Scientist: The target is Globin-1 from Cacopsylla melanoneura: MDITTSYEKQVQDISDDRLEAVVQSIDVVKRDIDGFGAEIFTTLFKEHPEYLSLFTRLRDIPRDQLEDNIHFKRHAKSVVTAVAHTVTNLRNSSLVLPELERLGVEHLRRKVQPEQFTAVNGVILKVISGKVSDPEILATWKEILNIISNFIASSPGWFNKLEPIYPLLQGGPINWKLYIVAVGRKNCLSG

The starting nanobody, numbered sequentially along the chain, is: QVQLVESGGGLVQAGGSLRLSCAASGRTSSDGTSGWFRQAPGKEREFVAAIELSDGSTYYADSVKGRFTISRDNAKNTVYLQMNSLKPEDTAVYYCAATNFAPPLPEDEDFYTYWGQGTQVTVSS

Backbone model:
Amino acid sequence: MDITTSYEKQVQDISDDRLEAVVQSIDVVKRDIDGFGAEIFTTLFKEHPEYLSLFTRLRDIPRDQLEDNIHFKRHAKSVVTAVAHTVTNLRNSSLVLPELERLGVEHLRRKVQPEQFTAVNGVILKVISGKVSDPEILATWKEILNIISNFIASSPGWFNKLEPIYPLLQGGPINWKLYIVAVGRKNCLSG
Amino acid sequence: QVQLVESGGGLVQAGGSLRLSCAASGRTSSDGTSGWFRQAPGKEREFVAAIELSDGSTYYADSVKGRFTISRDNAKNTVYLQMNSLKPEDTAVYYCAATNFAPPLPEDEDFYTYWGQGTQVTVSS
Repeated sequence: MDITTSYEKQVQDISDDRLEAVVQSIDVVKRDIDGFGAEIFTTLFKEHPEYLSLFTRLRDIPRDQLEDNIHFKRHAKSVVTAVAHTVTNLRNSSLVLPELERLGVEHLRRKVQPEQFTAVNGVILKVISGKVSDPEILATWKEILNIISNFIASSPGWFNKLEPIYPLLQGGPINWKLYIVAVGRKNCLSG
Repeated sequence: QVQLVESGGGLVQAGGSLRLSCAASGRTSSDGTSGWFRQAPGKEREFVAAIELSDGSTYYADSVKGRFTISRDNAKNTVYLQMNSLKPEDTAVYYCAATNFAPPLPEDEDFYTYWGQGTQVTVSS
């Protein structure tokens, strides 16, 4: 099964009611895009201080000046707007999947490792859990973020770093055990 | 599917002005970004300007700051590039580009998903 068909089947398994509830919860995020994005990145750099070196325009900025820095604000806004757009349009695979593939390729070209890119999923979910208390909505968010990260990690750009296992992933349903081992992520699908 | 159509290119004398338009169809969100890139013959494509559609935030290459202005009309799904004080070195094919979210580096073409066919701008001395 190709990665597009796998994505579409996973999204189809999310009921319309569950997806609508997640999409409506995005209004909480959109009320303060800059604040939400800042919380994601400050949490990420608190939990992974070494990841700051990946941001060439931020790595020399004193920690107490990061949130006022224009490049920090741009990146924070980028993550929030990308997540909001992708989740809102999750069922429109012809719109979303080319955008996700390009996002993955761009991060690989900047030498972001797969585990570093997807560590943001856990941080996003953590920040959302401070804004949304309904555990069913949070569980659906986690499923959606996993579907998105699995698609990105299966794209050809990321696959070049996983070349030894690439043939196994192309032959059928995504083998989550091989995928988790290859990208070094603990809970990509399950959290 | 987003489609972009540029218009407004042409021949102009140095010191003159042109206004480029980029009409978008099929766009699903006003949270996106539109930009202009240009490519002179034999050169790599380079960033010119970008605008965030939600709040109107703008970004410019240093070579065009103070001469070019990017603007938007969200009701018409159209982005404009007003080019004043044109120089022969502004001669290029100008491309409209778009993405449905805010790119972290608005000057980096790799973040833009949709591209127009380009419109020629020629500035004579």

Colleague: All structures and outcomes here are computed predictions, not measurements.

Scientist: What happens with glutamate 109 to proline and phenylalanine 111 to tryptophan, in the nanobody's CDR3?

Colleague: Predicted affinity rises, making this variant the incumbent. The starting design has no reliable placement, but now Trp111 rests against the target's Leu103, Glu106 and Arg110, while Pro109 grazes its Arg102. The larger ring may anchor the loop and proline may stiffen it, though neither swap is isolated.

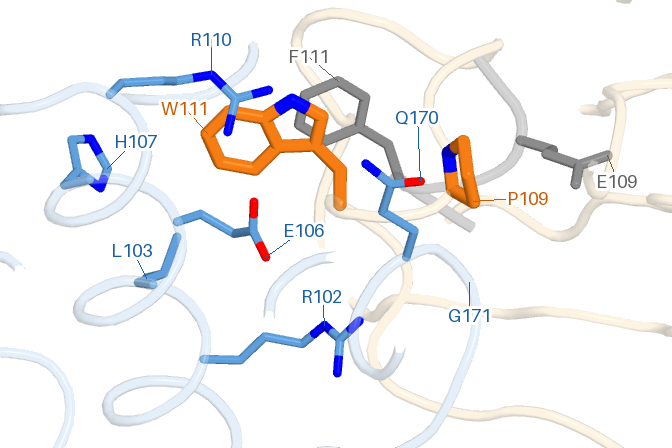
Glutamate 109 to proline and phenylalanine 111 to tryptophan near target Arg102, Leu103, Glu106 and Arg110, with old side chains gray, new ones orange and target residues blue. Only one of the repeated predictions is pictured each time, with dashes for its possible hydrogen bonds; the description keeps to bonds found in a majority of the models.

Scientist: And proline 104 to glycine with tyrosine 114 to leucine, also in CDR3?

Colleague: The modelled interaction gets weaker, and the pose becomes uncertain. In the incumbent, Pro104 lies against the target's His75 and Ser78, and Tyr114 hydrogen-bonds to its Glu99. Glycine lacks proline's rigid ring and leucine has no hydroxyl, so either could be responsible.

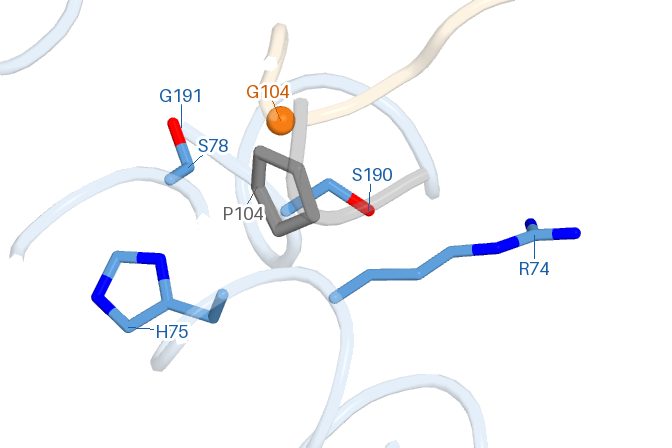
Proline 104 to glycine, with target Arg74, His75 and Ser78.

Scientist: What about proline 104 to tyrosine and leucine 105 to phenylalanine?

Colleague: That pair is predicted to be deleterious, with no dependable pose. It replaces both the proline and a leucine that leans on the target's Arg57. With smaller and larger replacements both faring worse, proline's shape may matter, but each comes with another swap.

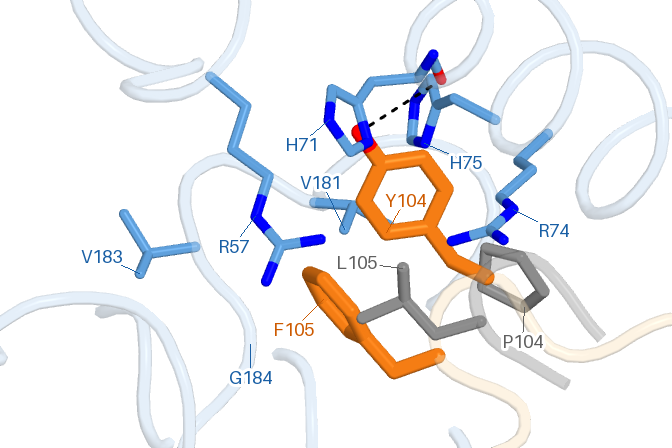
Proline 104 to tyrosine and leucine 105 to phenylalanine, with target Arg57, Arg74 and His75.

Scientist: Suppose we take proline 106 to valine and tryptophan 111 to phenylalanine?

Colleague: Predicted affinity falls sharply, and the placement is unclear. Pro106 only brushes the target's Arg74, so shrinking the well-seated Trp111 is a plausible cause, although the proline could be shaping the loop.

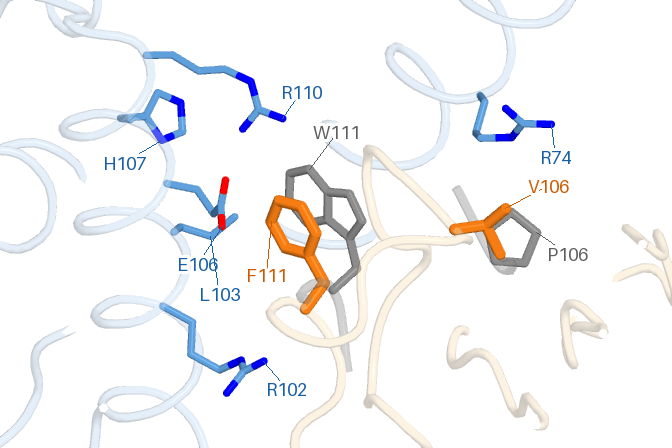
Proline 106 to valine and tryptophan 111 to phenylalanine, with target Arg74, Leu103, Glu106 and Arg110.

Scientist: How about serine 29 to threonine in CDR1, with phenylalanine 101 to leucine in CDR3?

Colleague: The modelled interaction gets much weaker, with no settled pose. Ser29 merely skims the target's His85, whereas Phe101 sits against its Thr81, Ala82 and Leu103. Losing that ring from a largely nonpolar patch seems the likelier problem.

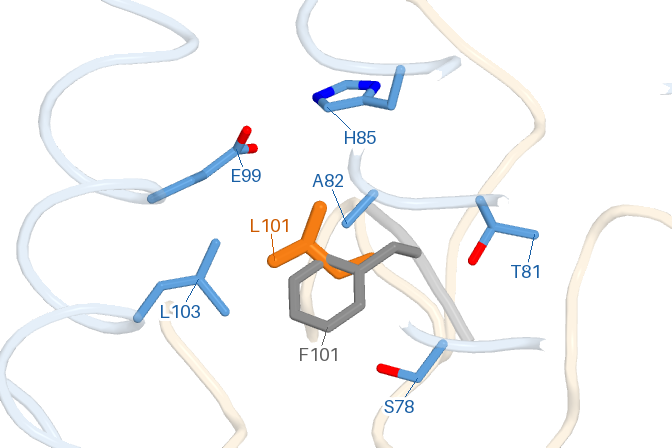
Phenylalanine 101 to leucine, with target Thr81, Ala82 and Leu103.

Scientist: And phenylalanine 101 to leucine with proline 106 to serine?

Colleague: This variant is predicted to be strongly deleterious, and again cannot be placed reliably. Suspicion of Leu101 grows, but Pro106, despite its faint contact, is also missing from two much weaker variants.

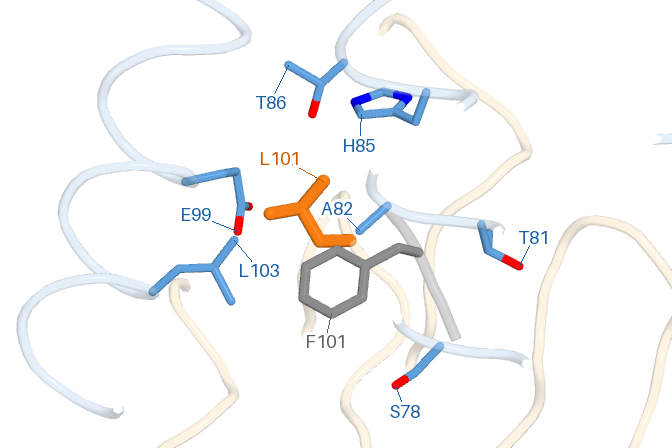
Phenylalanine 101 to leucine, with target Ala82, His85 and Leu103.

Scientist: What of phenylalanine 101 to methionine and aspartate 108 to tyrosine?

Colleague: Predicted affinity falls steeply, leaving the pose in doubt. Flexible methionine may be a poor substitute for a flat ring, but the variant also removes Asp108's salt bridge with the target's Arg110.

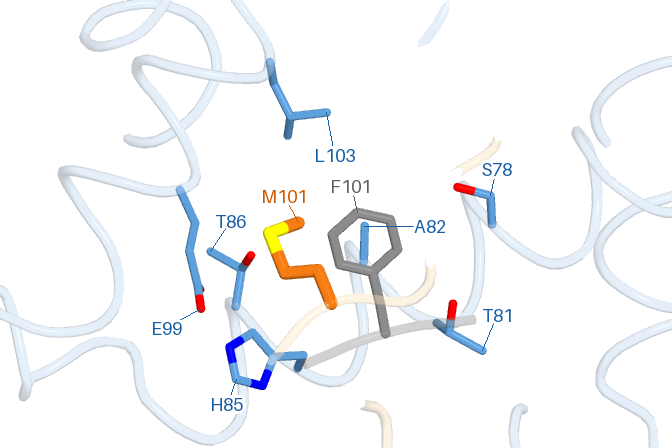
Phenylalanine 101 to methionine, with target Thr81, Ala82 and Leu103.

Scientist: What does aspartate 110 to glycine do alone, in CDR3?

Colleague: The modelled interaction gets much stronger, and this becomes the incumbent. Asp110 has a salt bridge with the target's Arg109 and a backbone hydrogen bond to its Arg102, but presses against its negatively charged Glu106. Gly110 only grazes that arginine 102 and glutamate. The nanobody's Asp108 picks up the bridge to Arg109, and its Thr113 meets the target's Pro98, though its Tyr112 loses a backbone hydrogen bond to Arg102. Relieved repulsion and a freer backbone probably outweigh the losses.

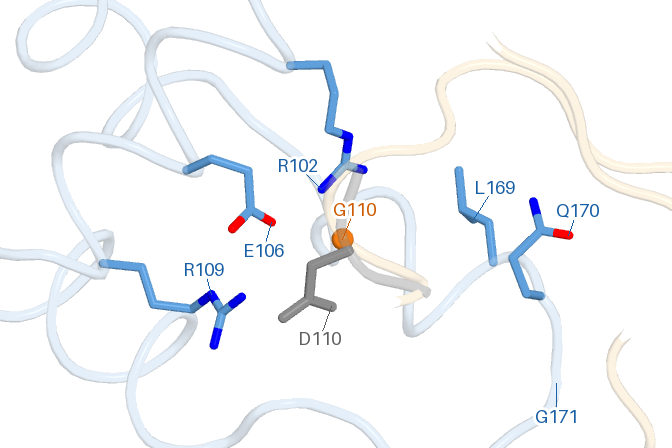
Aspartate 110 to glycine, with target Arg102, Glu106 and Arg109.

Scientist: And threonine 113 to aspartate, further along that loop?

Colleague: Predicted affinity falls a long way, and the pose is no longer trustworthy. Thr113 nestles against the target's Pro98 and Glu99. Aspartate loses the methyl group and would put a negative charge beside that glutamate, a likely source of repulsion.

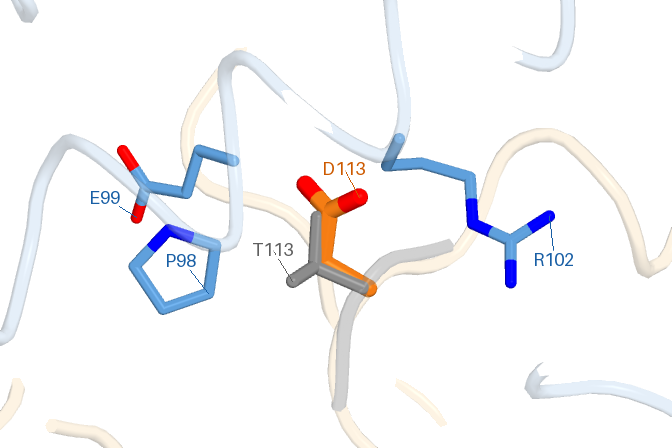
Threonine 113 to aspartate laid onto the earlier design's pose, with target Pro98, Glu99 and Arg102.

Scientist: How does tryptophan 111 to arginine fare?

Colleague: It is predicted to be deleterious. Trp111 spans the target's Leu103, Glu106, His107 and Arg110. Arginine keeps the Glu106 contact but brings positive charge near the target's Arg110. The nanobody's Tyr112 regains its bond to target Arg102, apparently too little to replace the broad ring.

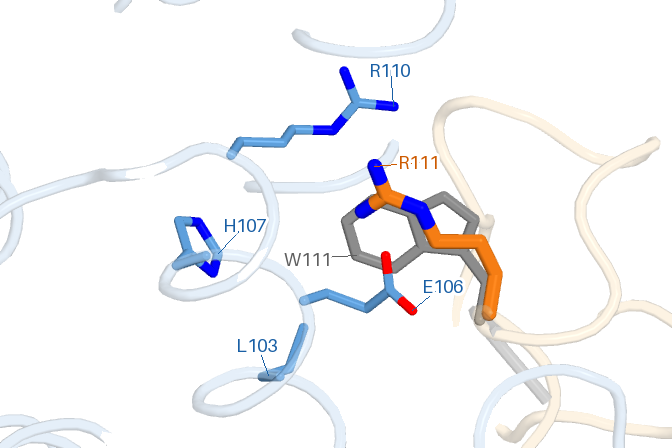
Tryptophan 111 to arginine, with target Leu103, Glu106, His107 and Arg110.

Scientist: What about leucine 105 to glutamate and aspartate 108 to glutamate?

Colleague: Predicted affinity rises, so both swaps pass into the incumbent. Leu105 only brushes the target's Arg57 and Arg110, whereas Glu105 forms a salt bridge with Arg110, despite nearing the target's Glu106. Glu108 gives up aspartate's bridge to Arg110, keeps the one to target Arg109 and escapes Glu106. The nanobody's Tyr112 also gains a backbone-to-backbone hydrogen bond with target Gly172. The acids may be better distributed, but neither swap earns the credit alone.

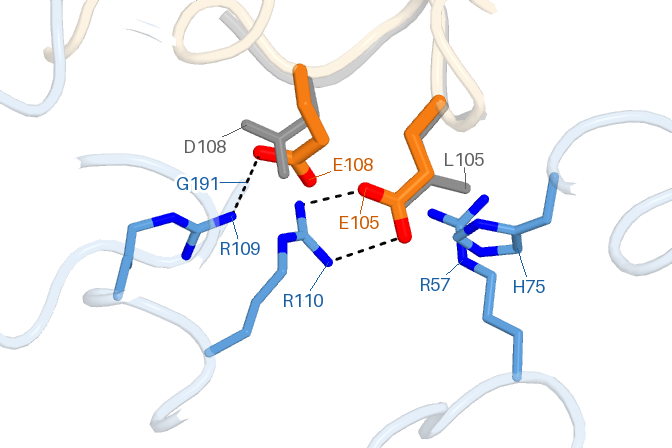
Leucine 105 to glutamate and aspartate 108 to glutamate, with target Arg57, Arg109 and Arg110.

Scientist: And reversing a charge, with glutamate 108 to arginine?

Colleague: The swap is predicted to be neutral, so the incumbent stays. The salt bridge with the target's Arg109 disappears, and the new arginine sits near both that residue and target Arg110. Those contacts suggest a penalty and don't explain its absence.

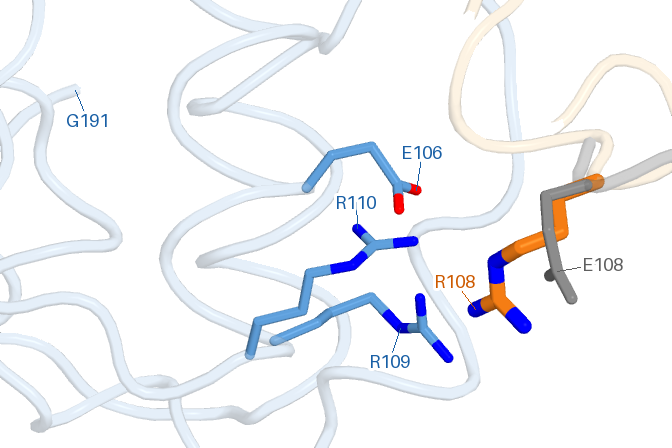
Glutamate 108 to arginine, with target Glu106, Arg109 and Arg110.

Scientist: What about its neighbor, glutamate 107 to aspartate?

Colleague: Predicted affinity hardly moves, and Glu107 is retained. The shorter acid just reaches the target's Arg57, losing the salt bridge, and the bond between the nanobody's Tyr112 and target Gly172 also goes. Neither seems essential.

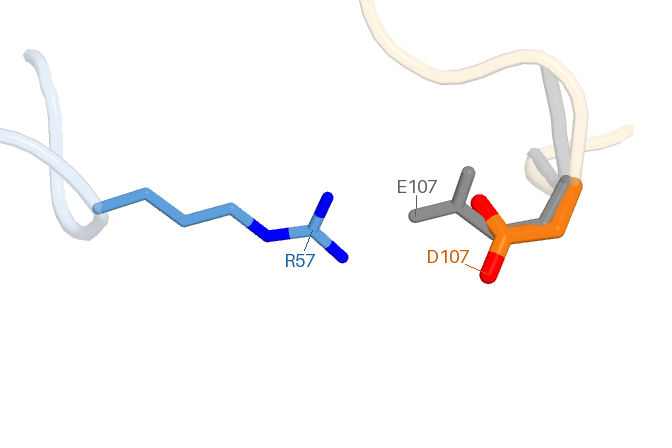
Glutamate 107 to aspartate, with target Arg57.

Scientist: What does tyrosine 114 to leucine do by itself?

Colleague: The modelled interaction gets far weaker. Tyr114 hydrogen-bonds to the target's Leu95 backbone and to its Glu99, which it also lies against. Leucine makes no lasting contact. Among other shifts, the nanobody's Thr28 leaves target Leu95 and its Asp31 meets target Thr81. The tyrosine's reach and hydroxyl probably secure this end of CDR3.

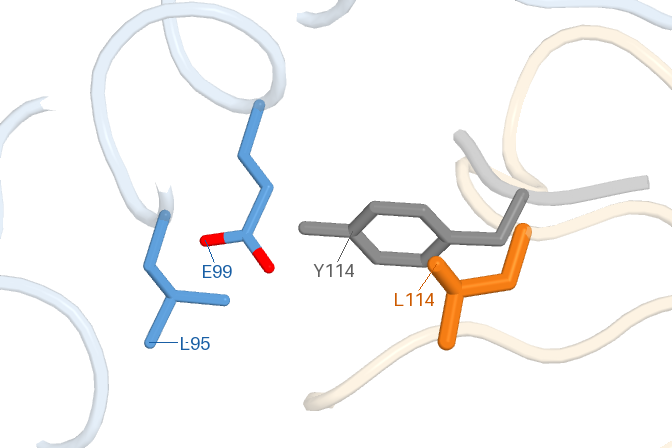
Tyrosine 114 to leucine, with target Leu95 and Glu99.

Scientist: And serine 29 to glycine, in CDR1?

Colleague: It is predicted to be neutral and isn't kept. The light touch on the target's His85 vanishes, as does the contact between the nanobody's Thr28 and target Leu95. Both appear to contribute little.

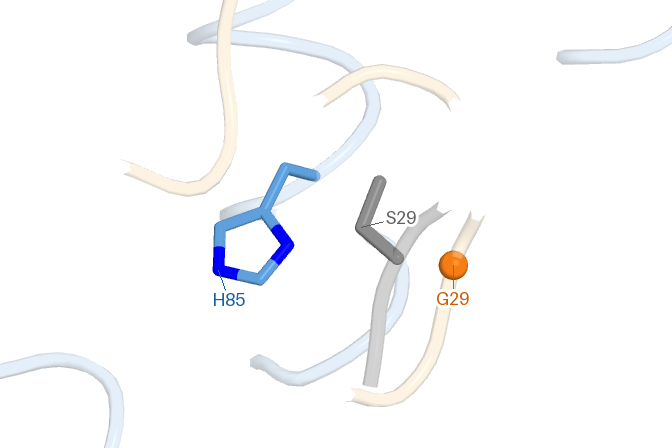
Serine 29 to glycine, with target His85.

Scientist: How about phenylalanine 101 to leucine with proline 103 to threonine?

Colleague: Predicted affinity falls heavily. Leu101 keeps the target's Ala82 and meets its His85, but loses its Thr81 and Leu103. Thr103 grazes target Ser78, just as proline does. The nanobody's Ala102 loses its hold on target Lys77 and Ser78, and its Asp31 loses a salt bridge to target Lys30, although its Glu105 gains one to target Arg57. Either swap might reseat the loop.

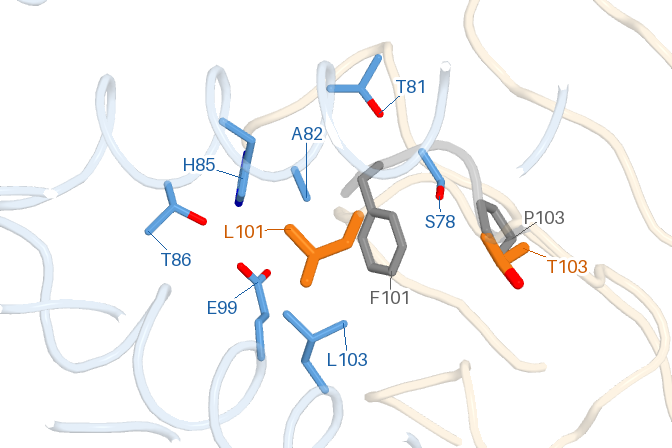
Phenylalanine 101 to leucine and proline 103 to threonine, with target Ser78, Thr81, Ala82, His85 and Leu103.

Scientist: Which design is best overall?

Colleague: The incumbent, with Glu105, Glu108, Pro109, Gly110 and Trp111. Its predicted affinity is far above the start's, and its interface is modelled confidently: QVQLVESGGGLVQAGGSLRLSCAASGRTSSDGTSGWFRQAPGKEREFVAAIELSDGSTYYADSVKGRFTISRDNAKNTVYLQMNSLKPEDTAVYYCAATNFAPPEPEEPGWYTYWGQGTQVTVSS

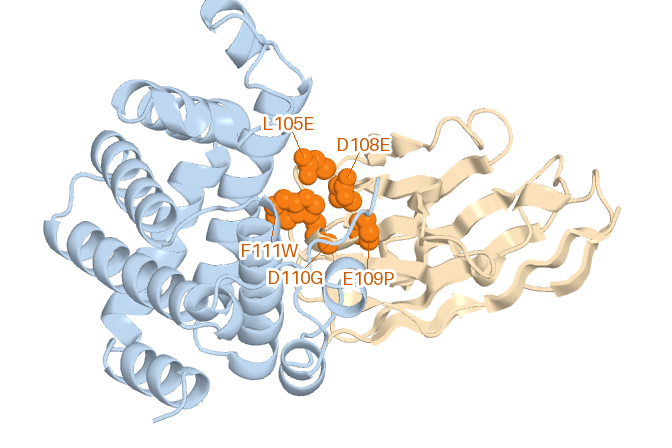
The whole final complex, with the target pale blue, the nanobody pale orange and side chains that differ from the start as orange spheres.

Scientist: So what does this target want from a binder?

Colleague: The predictions favor a CDR3 with aromatic anchors: Trp111 across the target's Leu103, Glu106, His107 and Arg110, and Tyr114 hydrogen-bonding to its Leu95 and Glu99. Phe101, against the target's Thr81, Ala82 and Leu103, also looks important: every variant replacing it fares far worse, though always with a second swap. The case for keeping the nanobody's Pro104 and Pro106 likewise rests on paired swaps.

The predictions also favor glycine at nanobody position 110 and uncharged threonine at 113. Avoid acids at those two positions, where they face the target's Glu106 and Glu99, and avoid trading the anchors for nonaromatic side chains. The nanobody's Glu105 and Glu108 help as a pair beside the target's arginines, yet its positions 107 and 108 can each lose a salt bridge with little predicted cost.